Designing a minibinder against a Bacteroidia chorismate mutase

Target, chorismate mutase from Bacteroidia: MELKLQKTPQECVRKEEVRDEIDRIDRTIMELFALRFEYVKAIVQFKHDHHAIVAQDRKDHVIDKRAEWARELGLDPQTFADMYRLLIDSNIQKELALLNQLNS

Starting binder: DDELIKRFKKVAKELAEVAGEEDPDFKEFIAAGKRYARAFENDDFEEALESAKRARRATKKIVAKFDVDPELKSRAYGVSLLMAMLVEEKKARQ

Folding the sequences together gives this model.
């Protein structure tokens, strides 16, 4: 994945130029989330029951680690913990709903 | 799509080694996979999901009758969940 920005923050003289670069960054972030999702789908093959889907210890570990990465990068740890919690919980709920349908 | 087919075929080969190709529940597992593929290609999401349920029910019966290795059991069950997940993903893109 290559990210090619046109201007540094210092080179931008209009807020629209800053917003354009942010849009480019956010597009790349979304492409990485899509790639991540391909691996989330791949791991489903190992999730045979409710306990495997919920994966509470793994969930807690990932959330804590993402907060740690945010801190290391000068970002707000709680913001990214909350963001990853939302992402992970949304996927778990979707998988549990599908499991319930398959078992009905 | 191509990844699901590879995973399904691998599980099917291993289940055939355990249950035998003539086992009626193994035959249902295979039939369910074929039905799923046709339904999925035709955007028949109700039939595709029903086929995933059939594959899972067949897996449960095979596992109840034979001593299936824990890793194979997990992957065989997991395949039906992946089938259902891909139906919902394709449906959401419509």
């Amino acid at each position: 994945m290559e990210l090619k920005l046109q201007k540094t923050p210092q080179e931008c003289v209009r807020k629209e130029e800053v917003r354009d670069e942010i849009d480019r960054i956010d597009r790349t972030i979304m492409e990485l989330f899509a790639l991540r999702f391909e691996y989330v789908k791949a791991i489903v093959q190992f999730k045979h029951d409710h306990h495997a889907i919920v994966a509470q210890d793994r969930k807690d570990h990932v959330i804590d680690k993402r907060a740690e990465w945010a801190r290391e990068l000068g970002l707000d740890p709680q913001t990214f913990a909350d963001m990853y919690r939302l992402l992970i919980d949304s996927n778990i709920q979707k998988e549990l709903a599908l499991l319930n349908q398959l078992n009905s | 799509d191509d990844e699901l087919i590879k995973r399904f075929k691998k599980v099917a080969k291993e289940l055939a080694e355990v249950a035998g190709e003539e086992d009626p529940d193994f035959k249902e597992f295979i039939a369910a996979g074929k039905r799923y593929a046709r339904a999925f290609e035709n955007d028949d999401f109700e039939e595709a999901l029903e086929s995933a349920k059939r594959a899972r029910r067949a897996t449960k019966k095979i596992v109840a009758k034979f001593d299936v290795d824990p890793e194979l059991k997990s992957r065989a069950y997991g395949v039906s969940l992946l089938m259902a997940m891909l139906v919902e993903e394709k449906k959401a893109r419509q």

All structures, and the effect of every change, are inferred by computation rather than measured.

Problem. What does p.Leu49Met/p.Met85Leu, in binder helices 3 and 4, do to the starting design?

Solution. It is predicted to stabilize the complex and becomes the parent, the design on which further changes are made. The starting binder has no reliable placement, whereas Leu85 now nestles against target Lys41, Val44, Lys94 and Leu98, and Met49 grazes target Leu98, Gln101 and Leu102. Leucine plausibly suits this patch of nonpolar side chains and lysine stems, though either change could be responsible.

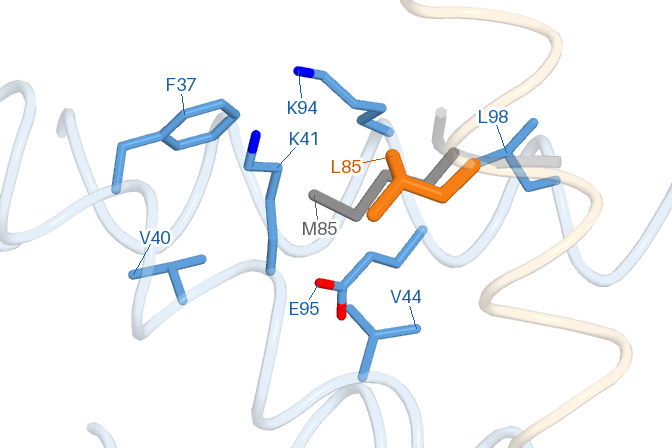
The p.Met85Leu change, old side chain gray and new orange, with target residues including Lys41, Val44, Lys94 and Leu98 in blue. These views use one predicted model apiece and draw its polar contacts as dashes; the description keeps to bonds found in a majority of the models.

Problem. How does p.Leu81Tyr/p.Leu85Pro, in helix 4, compare with this parent?

Solution. Predicted affinity falls sharply. In the parent, Leu81 sits among target Val44, Lys47, Ile53, Leu98, Leu99 and Leu102, a turn from binder Leu85, but the variant cannot be placed with confidence. Tyrosine may crowd the site, and proline tends to break helices.

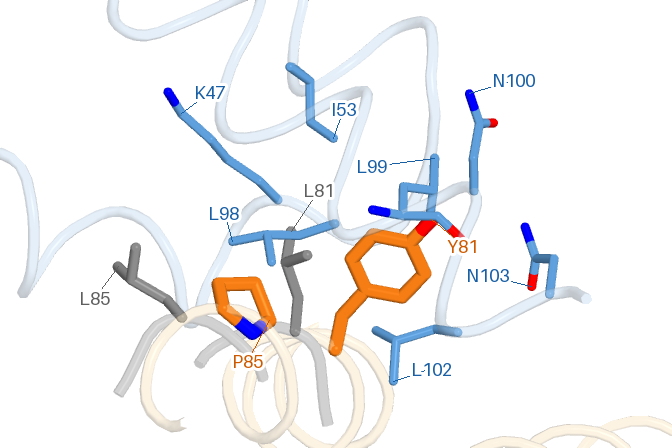
The p.Leu81Tyr/p.Leu85Pro variant laid onto the parent's pose, near target Lys47, Ile53, Leu98, Leu99 and Leu102.

Problem. What follows from p.Arg56Met/p.Ala84Thr, in helices 3 and 4?

Solution. The predicted effect is negative, and the binder's position becomes uncertain. The parent's Arg56 lies against target Leu102 and hydrogen-bonds to target Asn103 and the His48 backbone, bonds that methionine cannot donate. Threonine may also fit poorly where the small Ala84 meets target Leu98 and Leu102.

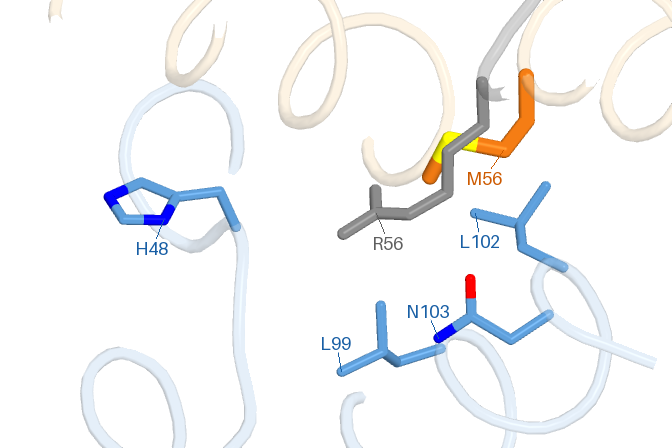
The p.Arg56Met change beside target His48, Leu102 and Asn103.

Problem. Does p.Ser74Thr/p.Tyr77Phe, in helix 4, help or hurt?

Solution. It is predicted to strengthen binding and is carried forward. Ser74 hydrogen-bonds to target His48 and the Phe46 backbone, while Thr74 instead rests against Phe46. Binder residue 77 keeps its ring on target His48. A less polar surface may suit this edge of the site.

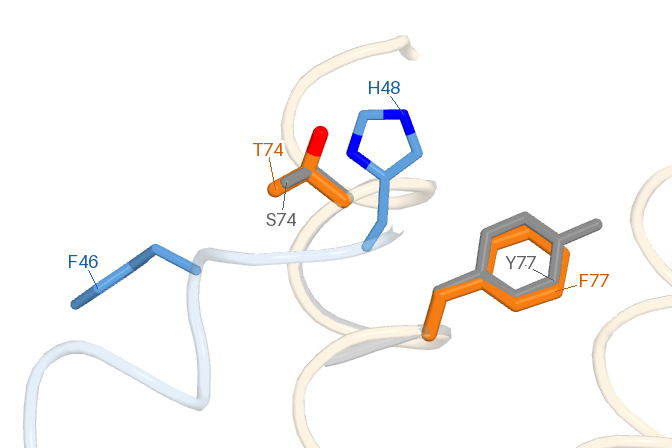
The p.Ser74Thr/p.Tyr77Phe changes with target Phe46 and His48.

Problem. What is the effect of p.Ser80Thr, also in helix 4?

Solution. Predicted affinity rises, making this variant the parent. Serine and threonine both only brush target Leu102, so the contacts do not explain the gain.

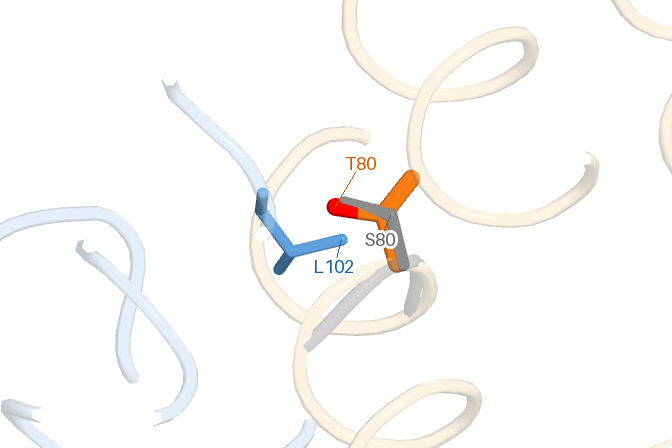
The p.Ser80Thr change next to target Leu102.

Problem. How does p.Glu89Gln, late in helix 4, fare?

Solution. It is a predicted loss. Glu89 forms a salt bridge with target Lys41, despite lying near the like-charged target Glu38. Gln89 hydrogen-bonds to Lys41 and adds contact with target Phe37, while binder Leu85 loses target Lys94. The salt bridge seems worth more than relief from the repulsion.

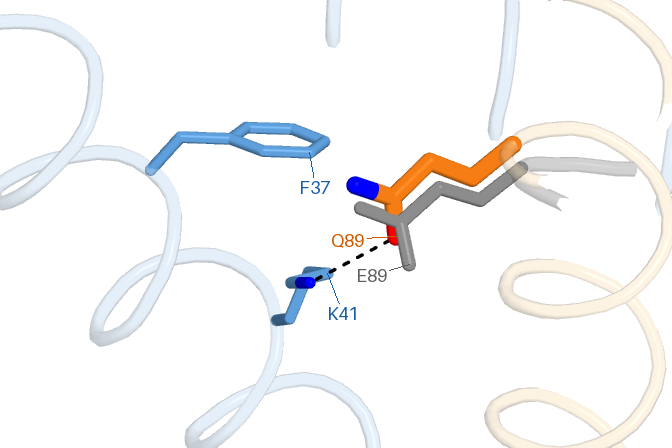
The p.Glu89Gln change with target Phe37 and Lys41.

Problem. What happens with p.Arg56Glu, in helix 3?

Solution. It is predicted to destabilize the complex greatly, leaving no dependable binding arrangement. Glutamate is shorter than arginine, opposite in charge and unable to donate a hydrogen bond to the target's His48 backbone. It probably cannot bridge from there to target Asn103.

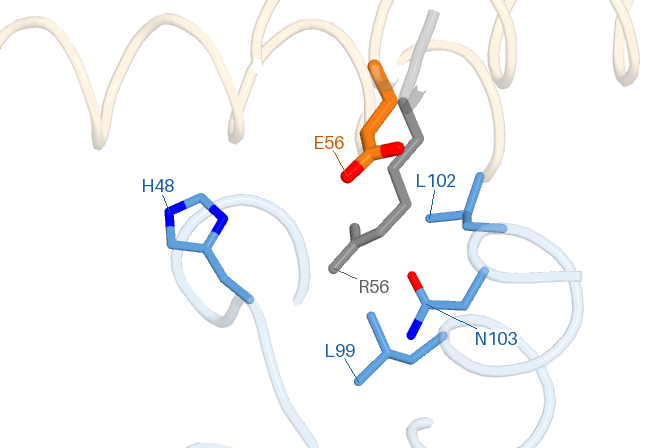
The p.Arg56Glu change near target His48, Leu102 and Asn103.

Problem. Which way does p.Arg7Gln/p.Arg56Phe, in helices 1 and 3, move the prediction?

Solution. Predicted affinity falls. Phe56 lies against target Leu99, Leu102 and Asn103 but lacks arginine's hydrogen bonds, and binder Lys60 loses its own bond to Asn103. Gln7 still touches target Gln45 but gives up a hydrogen bond to it. The new packing apparently fails to replace the polar links, though the two changes are not separated.

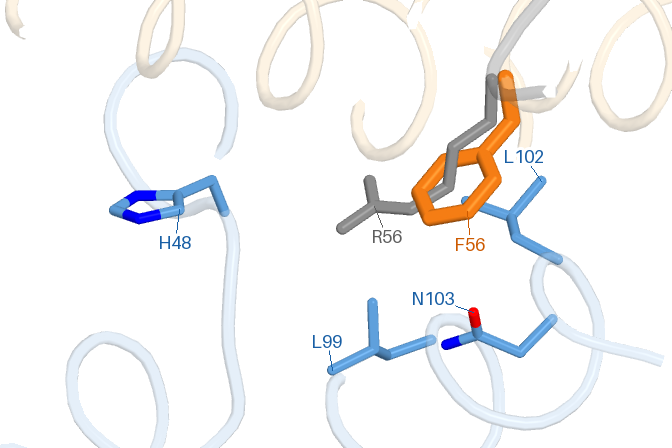
The p.Arg56Phe change among target His48, Leu99, Leu102 and Asn103.

Problem. What does p.Leu81Glu/p.Leu85Val do in helix 4?

Solution. The predicted loss is large, and the variant finds no convincing seat on the target. Glutamate would bury a charge among target Val44, Ile53 and the neighboring leucines. Valine has less reach than leucine and is less comfortable in a helix, which may add to the cost.

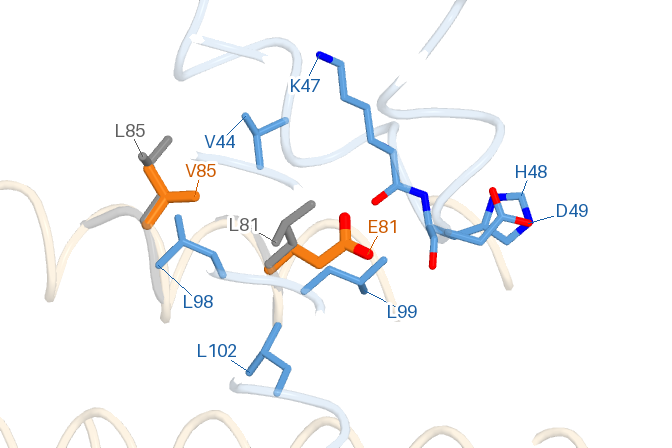
The p.Leu81Glu/p.Leu85Val variant laid onto the parent's pose, near target Val44, Leu98, Leu99 and Leu102.

Problem. And p.Leu81Val/p.Leu82Ala, in the same helix?

Solution. It is predicted to weaken binding severely. Val81 retains target Val44 and Leu102 but no longer reaches Ile53, Leu98 or Leu99. Ala82 gives up target Val44, and binder Arg56 loses its bond to the target's His48 backbone. Side-chain length appears to matter here as well as nonpolar character.

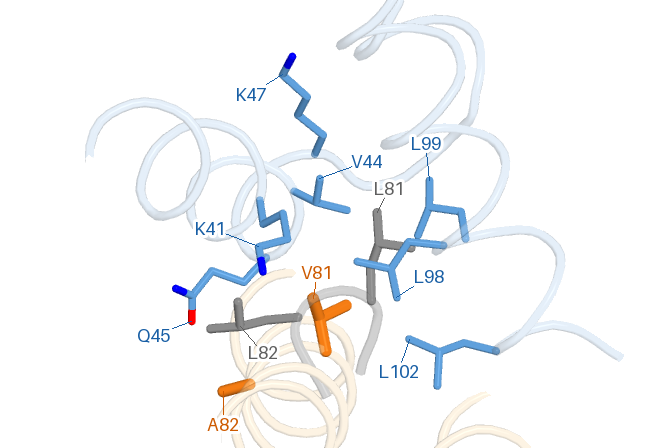
The p.Leu81Val/p.Leu82Ala changes with target Val44, Gln45, Leu98, Leu99 and Leu102.

Problem. How does p.Arg7Gln/p.Thr74Ser, in helices 1 and 4, compare with the parent?

Solution. The predicted effect is negative. Ser74 regains hydrogen bonds to target His48 and the Phe46 backbone but forfeits threonine's packing against Phe46, while Gln7 loses the hydrogen bond to target Gln45. Either change could account for the result.

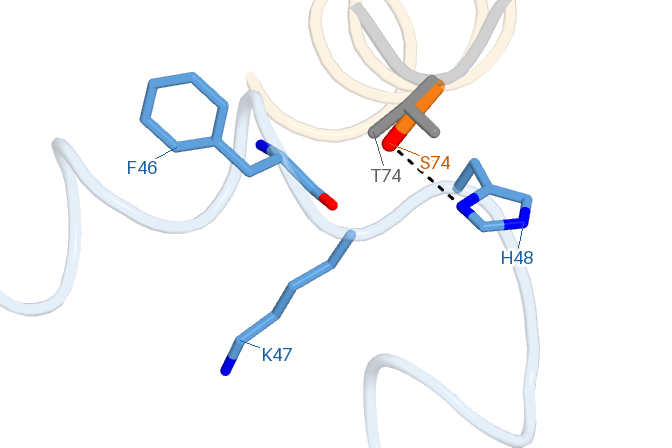
The p.Thr74Ser change beside target Phe46, Lys47 and His48.

Problem. What comes of p.Lys53Trp/p.Arg75Gln, in helices 3 and 4?

Solution. It is predicted to destabilize the complex. Binder Trp53 stays on target Leu102 and bonds to the backbone there and at Ser104, but drops lysine's contact with target Gln101. Gln75 only skims target Gln45, whereas Arg75 leans on target Phe46. The lost packing may be the cause.

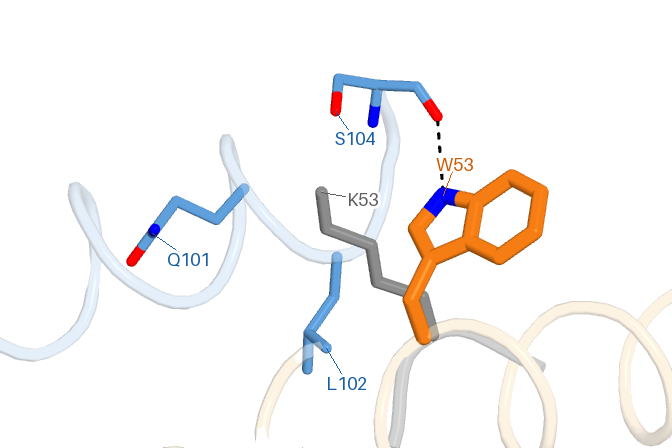
The p.Lys53Trp change with target Gln101, Leu102 and Ser104.

Problem. What is expected of p.Glu41Asp, in helix 2?

Solution. Predicted affinity is essentially unchanged, and the parent stays. Neither side chain makes lasting contact with the target, and the charge is conserved.

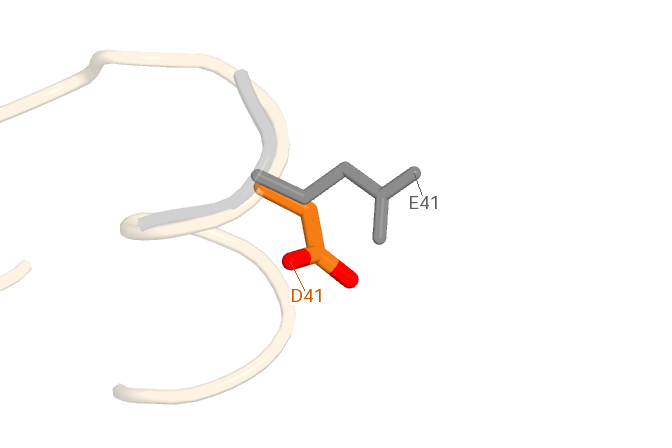
The p.Glu41Asp change, with no target residue close enough to draw.

Problem. How does p.Arg57Asn/p.Leu86Glu, in helices 3 and 4, turn out?

Solution. The predicted effect is neutral, so neither change is kept. Both positions are peripheral: Asn57 loses a glancing contact with target Ser104, and residue 86 grazes target Lys41 either way. Binder Arg56 loses its bond to target Asn103, and binder Glu89 moves its salt bridge from target Lys41 to Lys94, with no evident net cost.

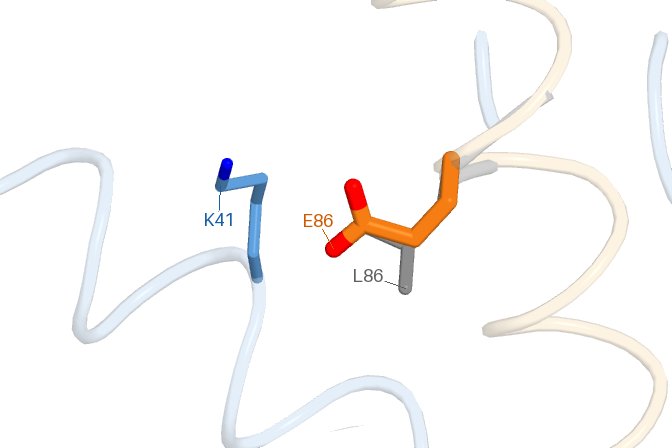
The p.Leu86Glu change near target Lys41.

Problem. What about p.Arg57His/p.Leu82Pro, in those same helices?

Solution. Predicted affinity falls. His57 makes only faint contacts, and Pro82 keeps target Val44 while adding Gln45. However, binder Thr74 and Arg75 both leave target Phe46, and Leu85 leaves target Lys94, suggesting that proline distorts helix 4.

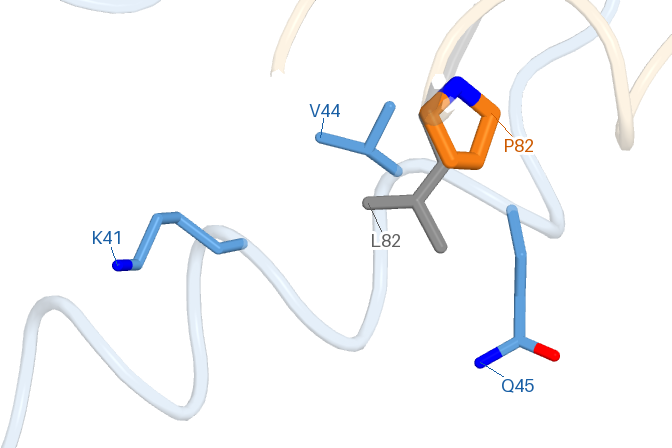
The p.Leu82Pro change with target Lys41, Val44 and Gln45.

Problem. Does p.Thr74Ser/p.Phe77Tyr, in helix 4, help or hurt?

Solution. This reversion is predicted to weaken binding. Ser74 trades packing against target Phe46 for a hydrogen bond and contact with target His48, where the ring of binder residue 77 remains. The less polar pair again seems the better match.

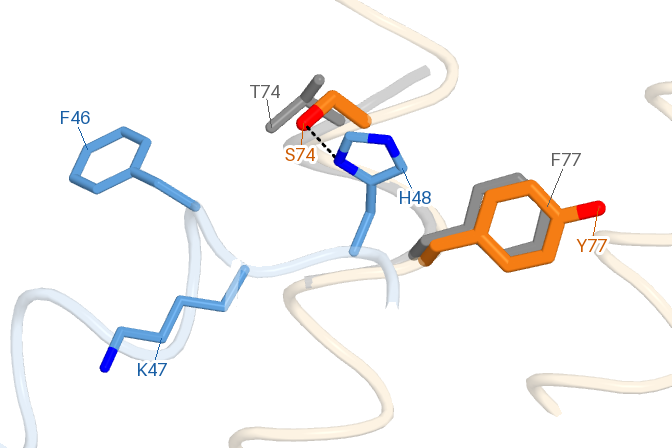
The p.Thr74Ser/p.Phe77Tyr changes beside target Phe46, Lys47 and His48.

Problem. What results from p.Asp69Ser/p.Thr74Ser, in a loop and helix 4?

Solution. The result is a predicted loss. Binder residue 69 has no stable target contact in either form, while Ser74 again exchanges packing against target Phe46 for hydrogen bonds. Every return to Ser74 has fared worse, which points to threonine's methyl group, although that change is never made alone.

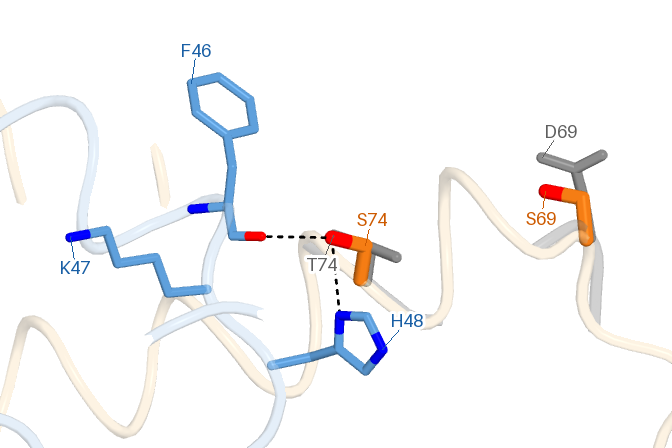
The p.Asp69Ser/p.Thr74Ser changes, with target Phe46, Lys47 and His48.

Problem. How does p.Gly78Asn, in helix 4, affect the complex?

Solution. The predicted effect is strongly negative, with no trustworthy placement of the binder. Gly78 lies just within reach of target Val44, Gln45, Lys47 and His48, probably leaving too little room for asparagine.

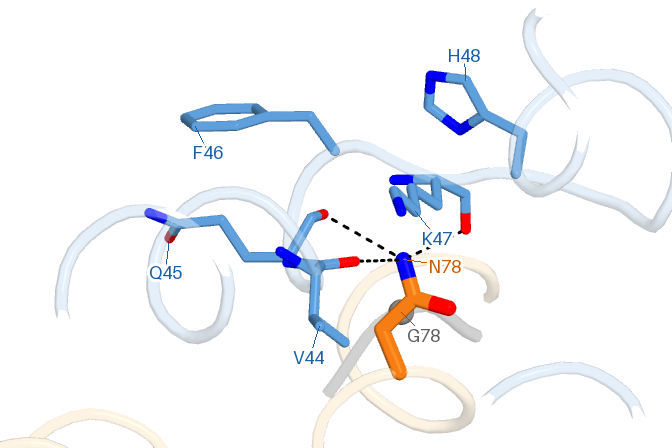
The p.Gly78Asn change facing target Val44 through His48.

Problem. What does p.Glu3Phe/p.Arg7Gln do in helix 1?

Solution. It brings a predicted gain and is kept. Glu3 has no steady partner on the target, but Phe3 lies against target Ala42 and Gln45. Gln7 touches Gln45 without arginine's hydrogen bond. The added aromatic packing is a plausible source of the gain, though neither change is tested alone.

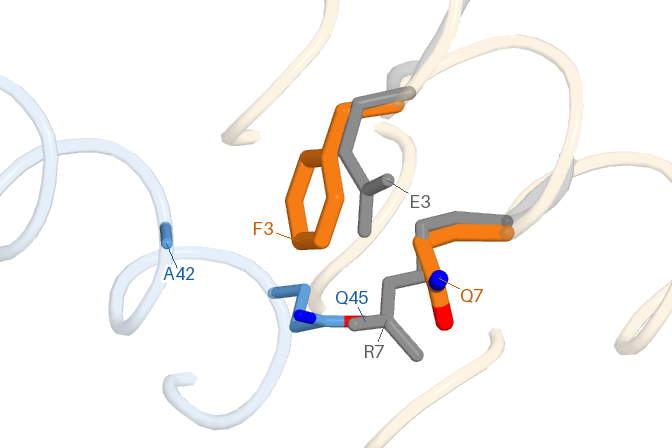
The p.Glu3Phe/p.Arg7Gln changes with target Ala42 and Gln45.

This variant is the best overall, with a confidently modelled interface and a large predicted gain over the start. It carries p.Glu3Phe/p.Arg7Gln/p.Leu49Met/p.Ser74Thr/p.Tyr77Phe/p.Ser80Thr/p.Met85Leu.

Final binder: DDFLIKQFKKVAKELAEVAGEEDPDFKEFIAAGKRYARAFENDDFEEAMESAKRARRATKKIVAKFDVDPELKTRAFGVTLLMALLVEEKKARQ

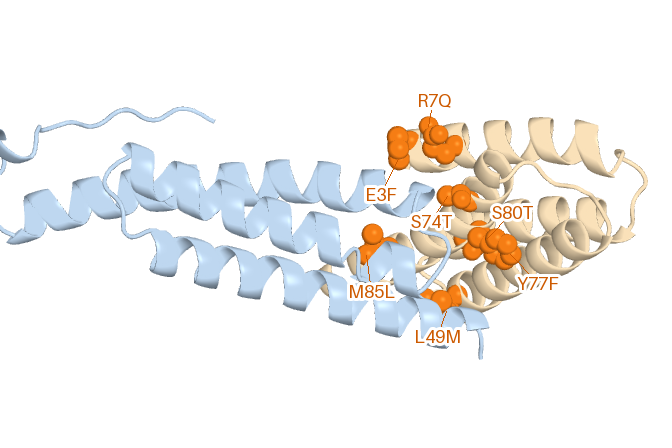
The whole final complex, target pale blue and binder pale orange, with side chains that differ from the start as orange spheres.

The predictions favor a binder whose helix 4 presents a nonpolar face to the target. Binder Leu81 and Leu85, supported by Leu82 and Ala84, cover the patch around target Val44, Leu98 and Leu102, and Gly78 appears to allow a close approach. Binder Thr74, Arg75 and Phe77 engage target Phe46 and His48, while Thr80 is preferred to serine for reasons the contacts leave open.

Around this core, the predictions favor long, charged side chains: binder Arg56 spanning target His48 and Asn103, binder Lys53 and Lys60 bonding to target Ser104 and Asn103, and binder Glu89 pairing with target Lys41. Phe3, together with Gln7, extends the packing from helix 1. They disfavor variants that put proline in helix 4, asparagine at 78, or a shorter, charged or bulkier residue at 81, as well as those that replace Arg56, neutralize Glu89 or restore Ser74.